The target was adenine phosphoribosyltransferase from Actinomycetes.

Target sequence: MTGWWRDAELLREVGPALGALYDVTPTVVIGPVSRGAMLGALTAAALGVGFVEVRKDCGPATDSDRWVLRTTGPDYRDRHVVFGFRRGLLKSSDRVLMVDDWADTGATALAARALVEDCGAHWIGAACVVDGLTDTRLRHDLPLRALLNIRQL

Starting nanobody, numbered sequentially along the chain: AVQLQASGGGFVQPGGSLRLSCAASGFTDSIDLMGWFRQAPGKEREFVSYINLETGRTYYEDSVKGRFTISRDNSKNTVYLQMNSLRAEDTATYYCAAVNILPGSPLVKYYWGQGTQVTVSS

The predicted pose of the binder on its target:
Amino acid sequence: MTGWWRDAELLREVGPALGALYDVTPTVVIGPVSRGAMLGALTAAALGVGFVEVRKDCGPATDSDRWVLRTTGPDYRDRHVVFGFRRGLLKSSDRVLMVDDWADTGATALAARALVEDCGAHWIGAACVVDGLTDTRLRHDLPLRALLNIRQL
Amino acid sequence: AVQLQASGGGFVQPGGSLRLSCAASGFTDSIDLMGWFRQAPGKEREFVSYINLETGRTYYEDSVKGRFTISRDNSKNTVYLQMNSLRAEDTATYYCAAVNILPGSPLVKYYWGQGTQVTVSS
Repeated sequence: MTGWWRDAELLREVGPALGALYDVTPTVVIGPVSRGAMLGALTAAALGVGFVEVRKDCGPATDSDRWVLRTTGPDYRDRHVVFGFRRGLLKSSDRVLMVDDWADTGATALAARALVEDCGAHWIGAACVVDGLTDTRLRHDLPLRALLNIRQL
Repeated sequence: AVQLQASGGGFVQPGGSLRLSCAASGFTDSIDLMGWFRQAPGKEREFVSYINLETGRTYYEDSVKGRFTISRDNSKNTVYLQMNSLRAEDTATYYCAAVNILPGSPLVKYYWGQGTQVTVSS
């Protein structure tokens, strides 16, 4: 996957492919660092819209007035991640597409949806290169769409 | 020419073990994913296991979790499926698959090997 960025043709093609997963055109794309931010920026550029990076390890209590924050649930390794971005980057009129490289548990997409809803903006869904979800209800309810579902070839 | 060569199938009693191998050749780019699918006669092909060849992350169909283990060699050109505690319902032709994400339409490229037969019967 890190080799994807080195290929100029793939770099040009992946954003349009991800943007085409949904019929509704977003007003803004978000993408969690690191690979989701790379793909999200490429997708935003292909769609002609702006991009907001969802950062991890966001500043805690001293910056909470300036940031919108959500913590993911602990993963199987007993880890959790604080996700967020600065207040005002999303507006209540925004329609938001999240872009990421790989969905496994769906925890990142769920946290991103919560962030978008905390801003009063409209969540469209998640677009990934690879759908690795085992939970078919979560795939539908998010929703999540991908270029590849690893369970079907 | 791109090739996926699967081997290691055979006849085994219930509770037995087999180890499948899939060797990839002829790829000019690094392979993103390799895995196994299976198809019993008269049934649709079903997912068994995948491994992400960059990160080593593994995925399993629920019915094989705890019994099957996918792994890769150091070259990342060969994957293995260790099948333990085999049951009659595991009887199928097992297919190796490889996936690359490459420029072109479609962006997702799929490659299939010829199957190897696994038969579990008393």

All structures and binding changes here were predicted by a model, not measured.

The first mutant, D32→V/N52→R, raised predicted affinity and became the reference. In the binder's CDR1 loop, valine traded aspartate's hydrogen bond to target W4 for packing against target W4 and W102, a natural match for a nonpolar side chain. In CDR2, arginine kept asparagine's contact with W102, though it brought a positive charge near target R35. Either substitution could have driven the gain.

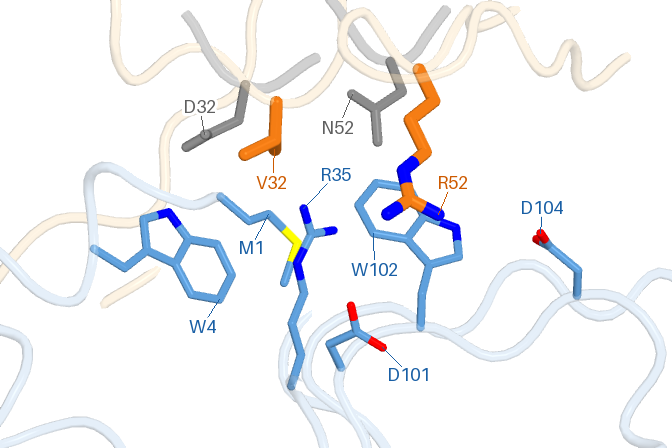
D32→V/N52→R near target W4, R35 and W102, with old side chains gray, new ones orange and target residues blue. Each close-up shows one of several predicted models, with close polar atoms joined by dashes; some don't hold up in repeat predictions, and the text doesn't count them.

Computed binding went down with I101→H/Y110→E, both in CDR3. Histidine gained a hydrogen bond to target D7 but gave up isoleucine's contact with target V129, while glutamate only grazed target L153, where tyrosine had packed. The new bond may not have repaid the lost nonpolar contact.

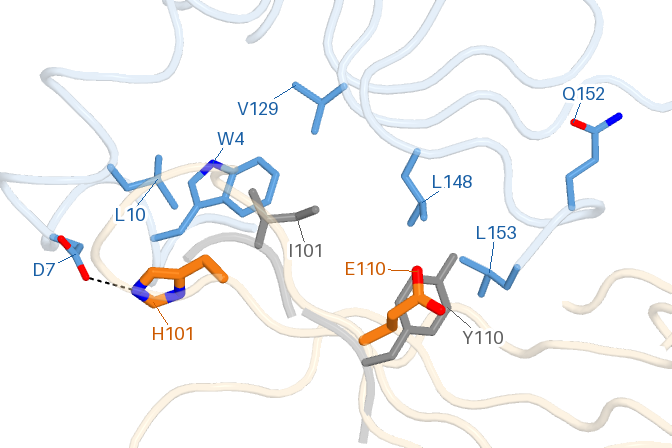
I101→H/Y110→E with target W4, D7, V129 and L153.

V32→Y/R52→L had a negative predicted effect. Tyrosine lay against target W4 and V130, and leucine found no stable partner, so both positions let go of target W102. The salt bridge from binder E54 to target R35 also disappeared.

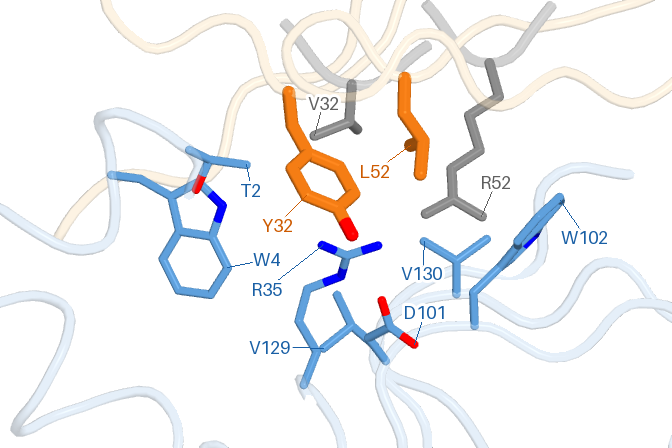
V32→Y/R52→L with target W4, R35, W102 and V130.

Predicted affinity fell for L33→V/R52→G. Valine in CDR1 preserved leucine's contacts with target W102 and I150, but glycine, lacking a side chain, hardly reached W102. Arginine's packing there may have been worth its uncomfortable proximity to target R35.

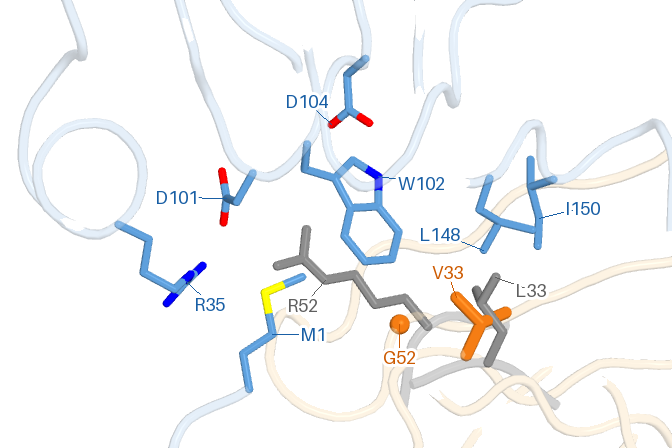
L33→V/R52→G with target R35, W102 and I150.

With R57→Y/V108→W, computed binding dropped sharply. Tyrosine in CDR2 still touched target D104 but could not replace arginine's salt bridge, and binder Y59 lost its hydrogen bond to the same aspartate. In CDR3, tryptophan met target L147 and L148 just as valine had. Lost charge pairing, added bulk or both could have been responsible.

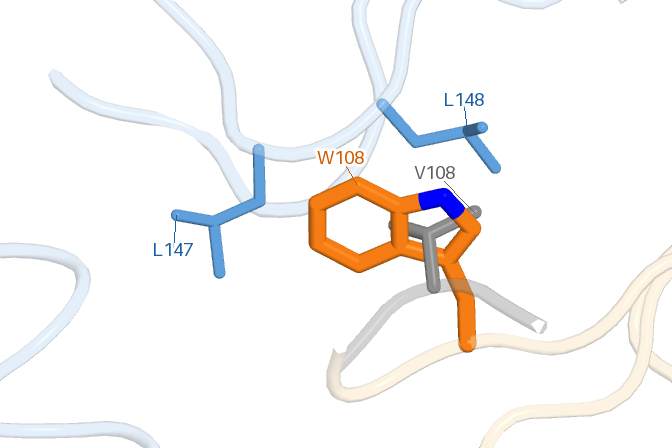
V108→W beside target L147 and L148.

Y110→R alone lowered predicted affinity. Arginine kept the contact with target L153 and added hydrogen bonds to the backbone of target Q152 and L153. Elsewhere, however, binder V32, F37 and Y50 came away from target W4, L153 and I150, respectively. Those losses apparently outweighed the new contacts.

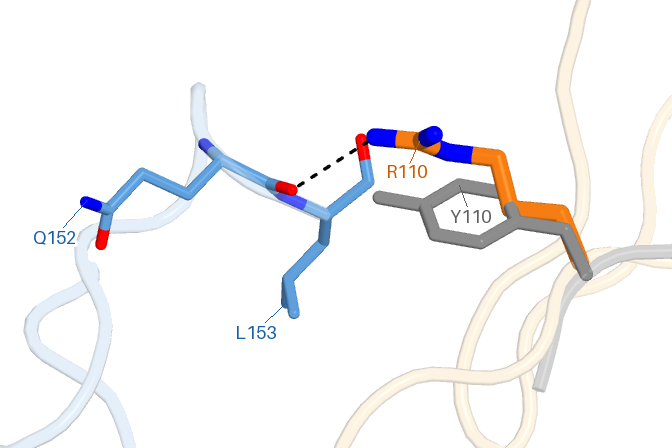
Y110→R near target Q152 and L153, with the old binder laid onto the new pose.

The predicted effect of P103→I/V108→I was negative. Proline in CDR3 had rested against target D7, E9 and L10, whereas isoleucine only brushed D7, and neighboring binder G104 lost its backbone hydrogen bond to target E13. Position 108 kept its partners. Proline's rigid ring may have helped shape the loop for this surface.

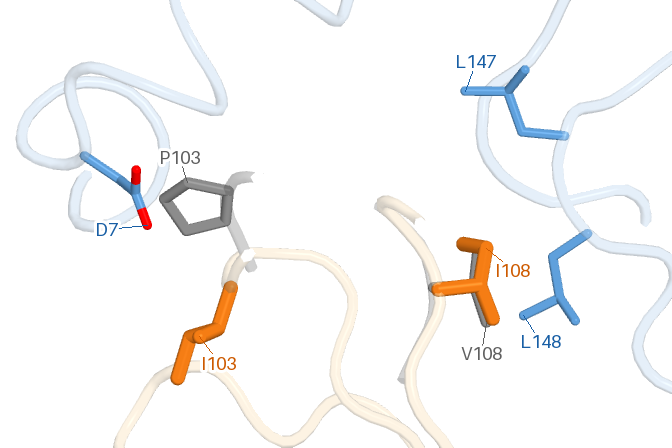
P103→I/V108→I near target D7, L147 and L148, with the old binder laid onto the new pose.

P103→L/L107→K left computed binding about level, and the reference was retained. The binder shifted, and leucine at 103 found a hydrophobic patch of target L10, V14, V129 and L147. Lysine at 107, also in CDR3, made no lasting contact where leucine had met target E13, V14 and A17. Gains and losses plausibly canceled.

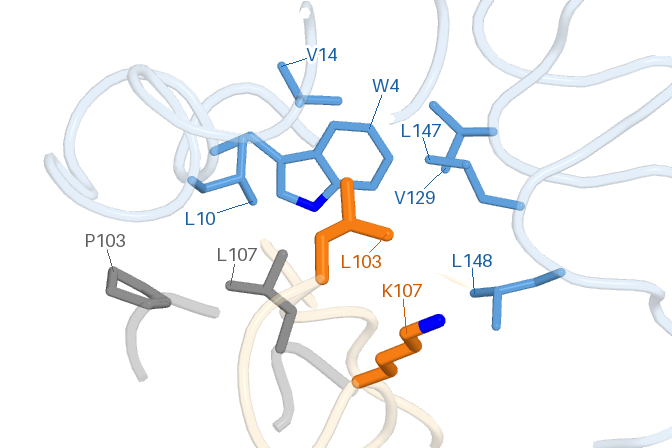
P103→L/L107→K near target L10, V14, V129 and L147, with the old binder laid onto the new pose.

Predicted affinity fell steeply with R52→L/P103→S. Serine hydrogen-bonded to target E9 but lacked proline's packing on target D7 and L10. Leucine still touched target W102, yet the pose moved, separating binder L33 from W102 and loosening the contacts of binder R57 and Y59 with target D104. The cost seemed to be spread across the interface.

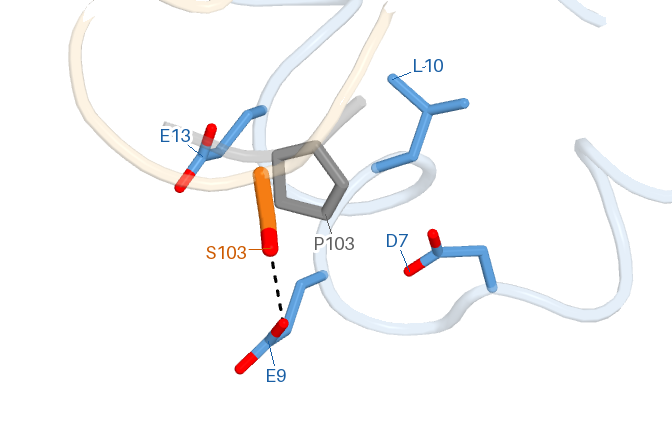
P103→S among target D7, E9, L10 and E13.

P103→N/Y110→W sent computed binding down. Tryptophan reached target L148 as well as L153, but the polar asparagine kept only a glancing touch on target D7 in place of proline's broader fit.

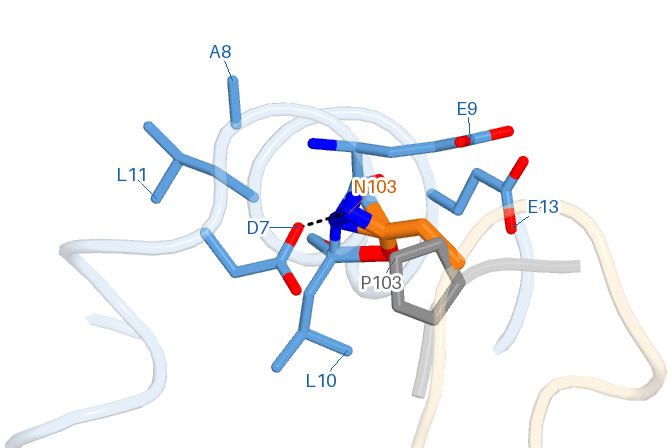
P103→N beside target D7, E9 and L10.

For E54→D/Y59→H, both in CDR2, the predicted effect was positive, and this mutant became the reference. The shorter aspartate gave up a salt bridge to target R35, and histidine lost tyrosine's hydrogen bond to target D104. Both new residues made only faint contact, so the contacts did not explain the gain.

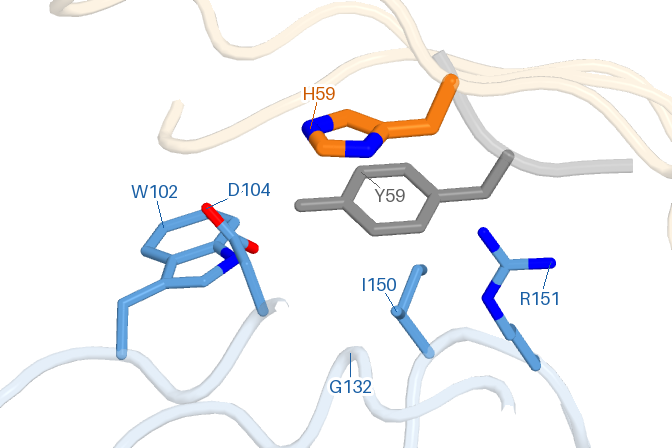
Y59→H with target W102, D104 and R151.

R52→A/H59→Y brought a large fall in predicted affinity. The restored tyrosine hydrogen-bonded to target W102 and D104, and alanine still touched W102. But arginine had formed a salt bridge with D104 in this reference, which alanine could not. That loss may have mattered, although the reversion at 59 could also have contributed.

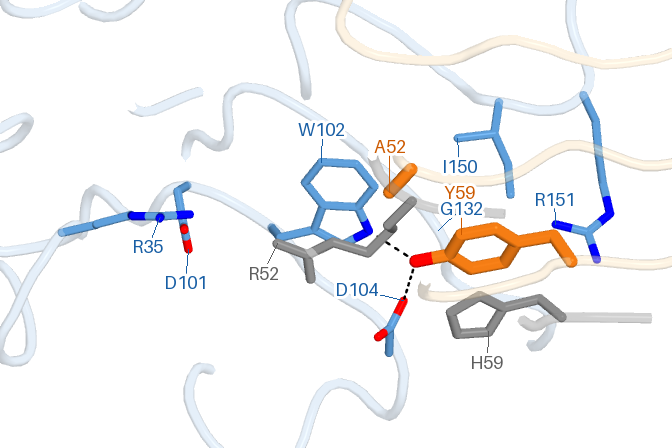
R52→A/H59→Y with target R35, W102, D104 and I150.

Computed binding declined with the conservative pair L33→I/L107→M. Isoleucine stayed against target W102 and I150, while methionine kept leucine's partners and added target L10. Side-chain shape or flexibility may have played a part, but the contacts offered no clear cause.

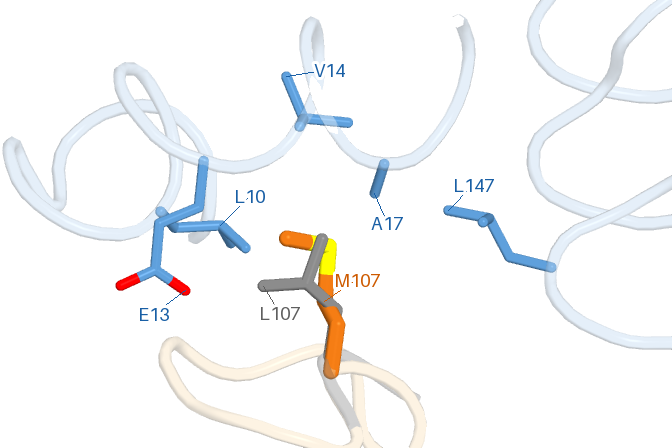
L107→M against target L10, E13, V14 and A17.

Predicted affinity rose with Y110→A, which was carried forward into the reference. Alanine's methyl group was enough to maintain contact with target L153, and binder Y50 gained a hydrogen bond to target W102. Removing the ring perhaps let the binder settle more comfortably against the target's C-terminus.

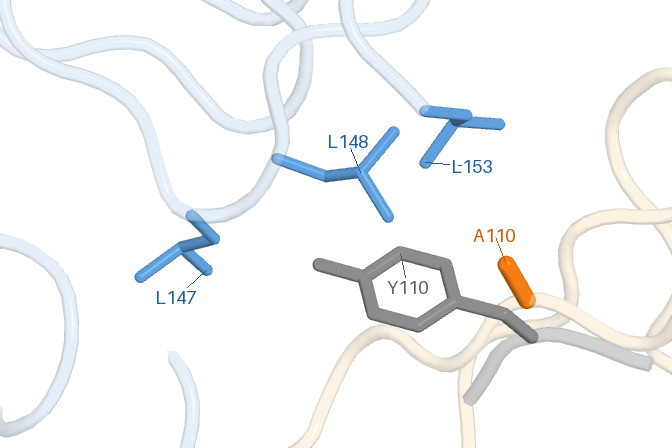
Y110→A near target L147, L148 and L153.

L107→Y/A110→L had a strongly negative predicted effect. Tyrosine touched target E13 and A17 but left the hydrophobic L10 and V14, which leucine had covered on that helix. The new leucine at 110 still met target L153, while binder R45 lost its hydrogen bond to that residue's backbone. Either site may have been unable to accommodate the extra bulk.

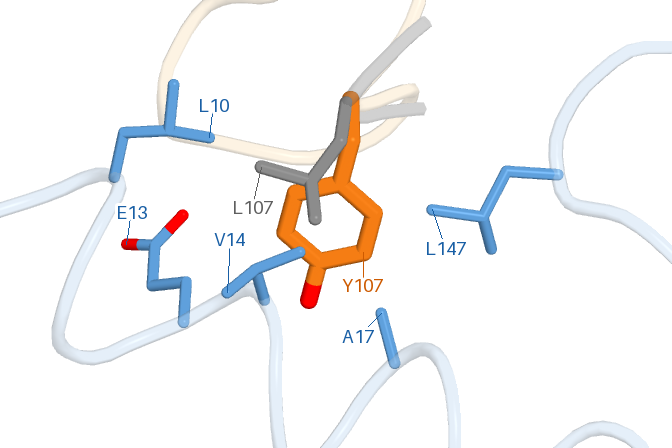
L107→Y against target L10, E13, V14 and A17.

Computed binding went far down for L33→Y/G104→E. Tyrosine hydrogen-bonded to the backbone of target I150 but abandoned leucine's contact with target W102. In CDR3, glutamate lost glycine's backbone hydrogen bond to target E13 and found no replacement. An acid was plausibly a poor neighbor for E13, and the loop may have needed glycine's freedom to bend.

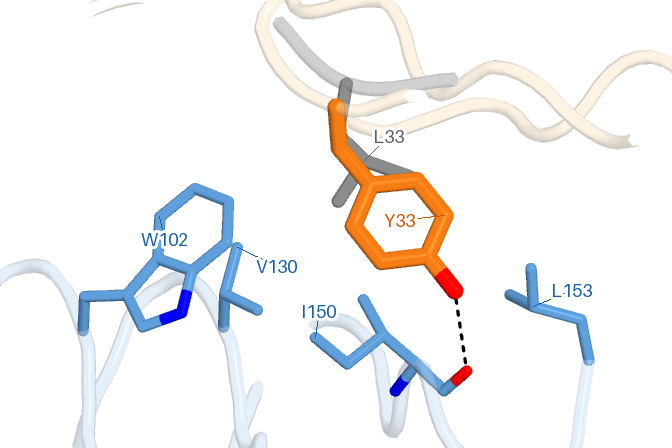
L33→Y with target W102, I150 and L153.

A110→M reduced predicted affinity. Methionine touched target L153 as alanine had, but binder R45 again lost its hydrogen bond there, and binder D54 came near the like-charged target D101. As a lone substitution, it strengthened the case for a small residue at 110.

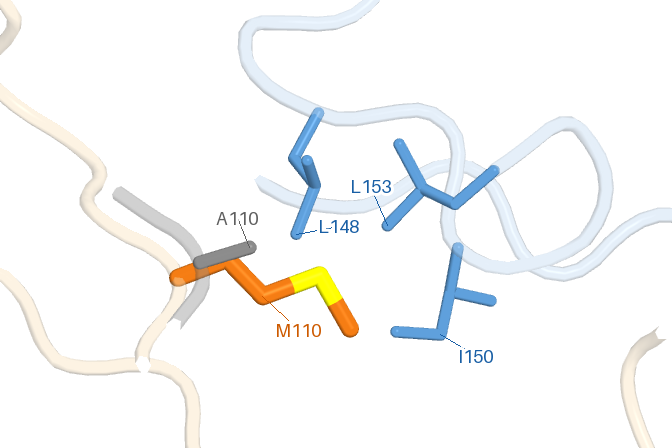
A110→M near target L148, I150 and L153.

The best design overall carried D32→V/N52→R/E54→D/Y59→H/Y110→A. Its predicted binding was far better than the starting nanobody's, and its interface was modeled with confidence.

Final sequence: AVQLQASGGGFVQPGGSLRLSCAASGFTDSIVLMGWFRQAPGKEREFVSYIRLDTGRTHYEDSVKGRFTISRDNSKNTVYLQMNSLRAEDTATYYCAAVNILPGSPLVKAYWGQGTQVTVSS

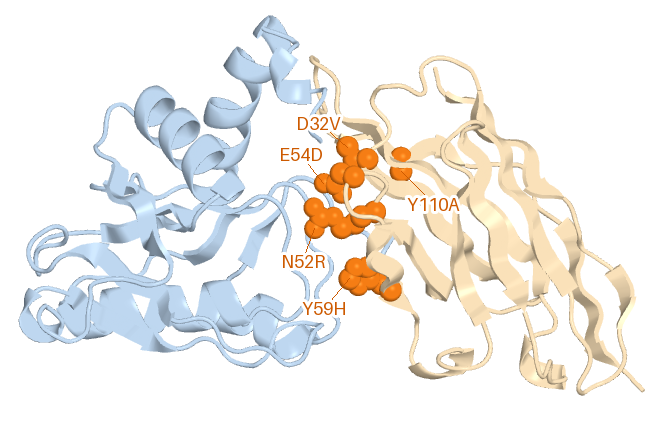
The final complex, with the target pale blue, the binder pale orange and the side chains that differ from the start as orange spheres.

For this target, the predictions favored a binder that surrounded target W102, using nonpolar V32 and L33, aromatic Y50 and the long side chain of R52. Polar partners lay alongside: in the final model, binder R57 formed a salt bridge with target D104, binder H59 packed against that aspartate, and binder D54 paired with target R35. Every mutant that removed R52 or R57 fared worse, though each carried a second substitution.

Around the target's N-terminal helices, the favored CDR3 had aliphatic I101 and L107, proline at 103, and G104 offering its backbone to target E13. Leucine at 103 was tolerated in a shifted pose. Toward the C-terminus, binder V99 and V108 covered the target L147–L148 patch, framework F47 met target R151, and framework F37, R45 and W112 gathered around target L153.

The clearest preference, isolated by single substitutions, was for a small alanine at binder position 110 over a long or bulky residue. More tentatively, the paired substitutions argued against large aromatics at 32, 33, 107 and 108, small polar residues at 103, and an acid at 104. New hydrogen bonds that came at the expense of existing packing repeatedly accompanied lower predicted affinity.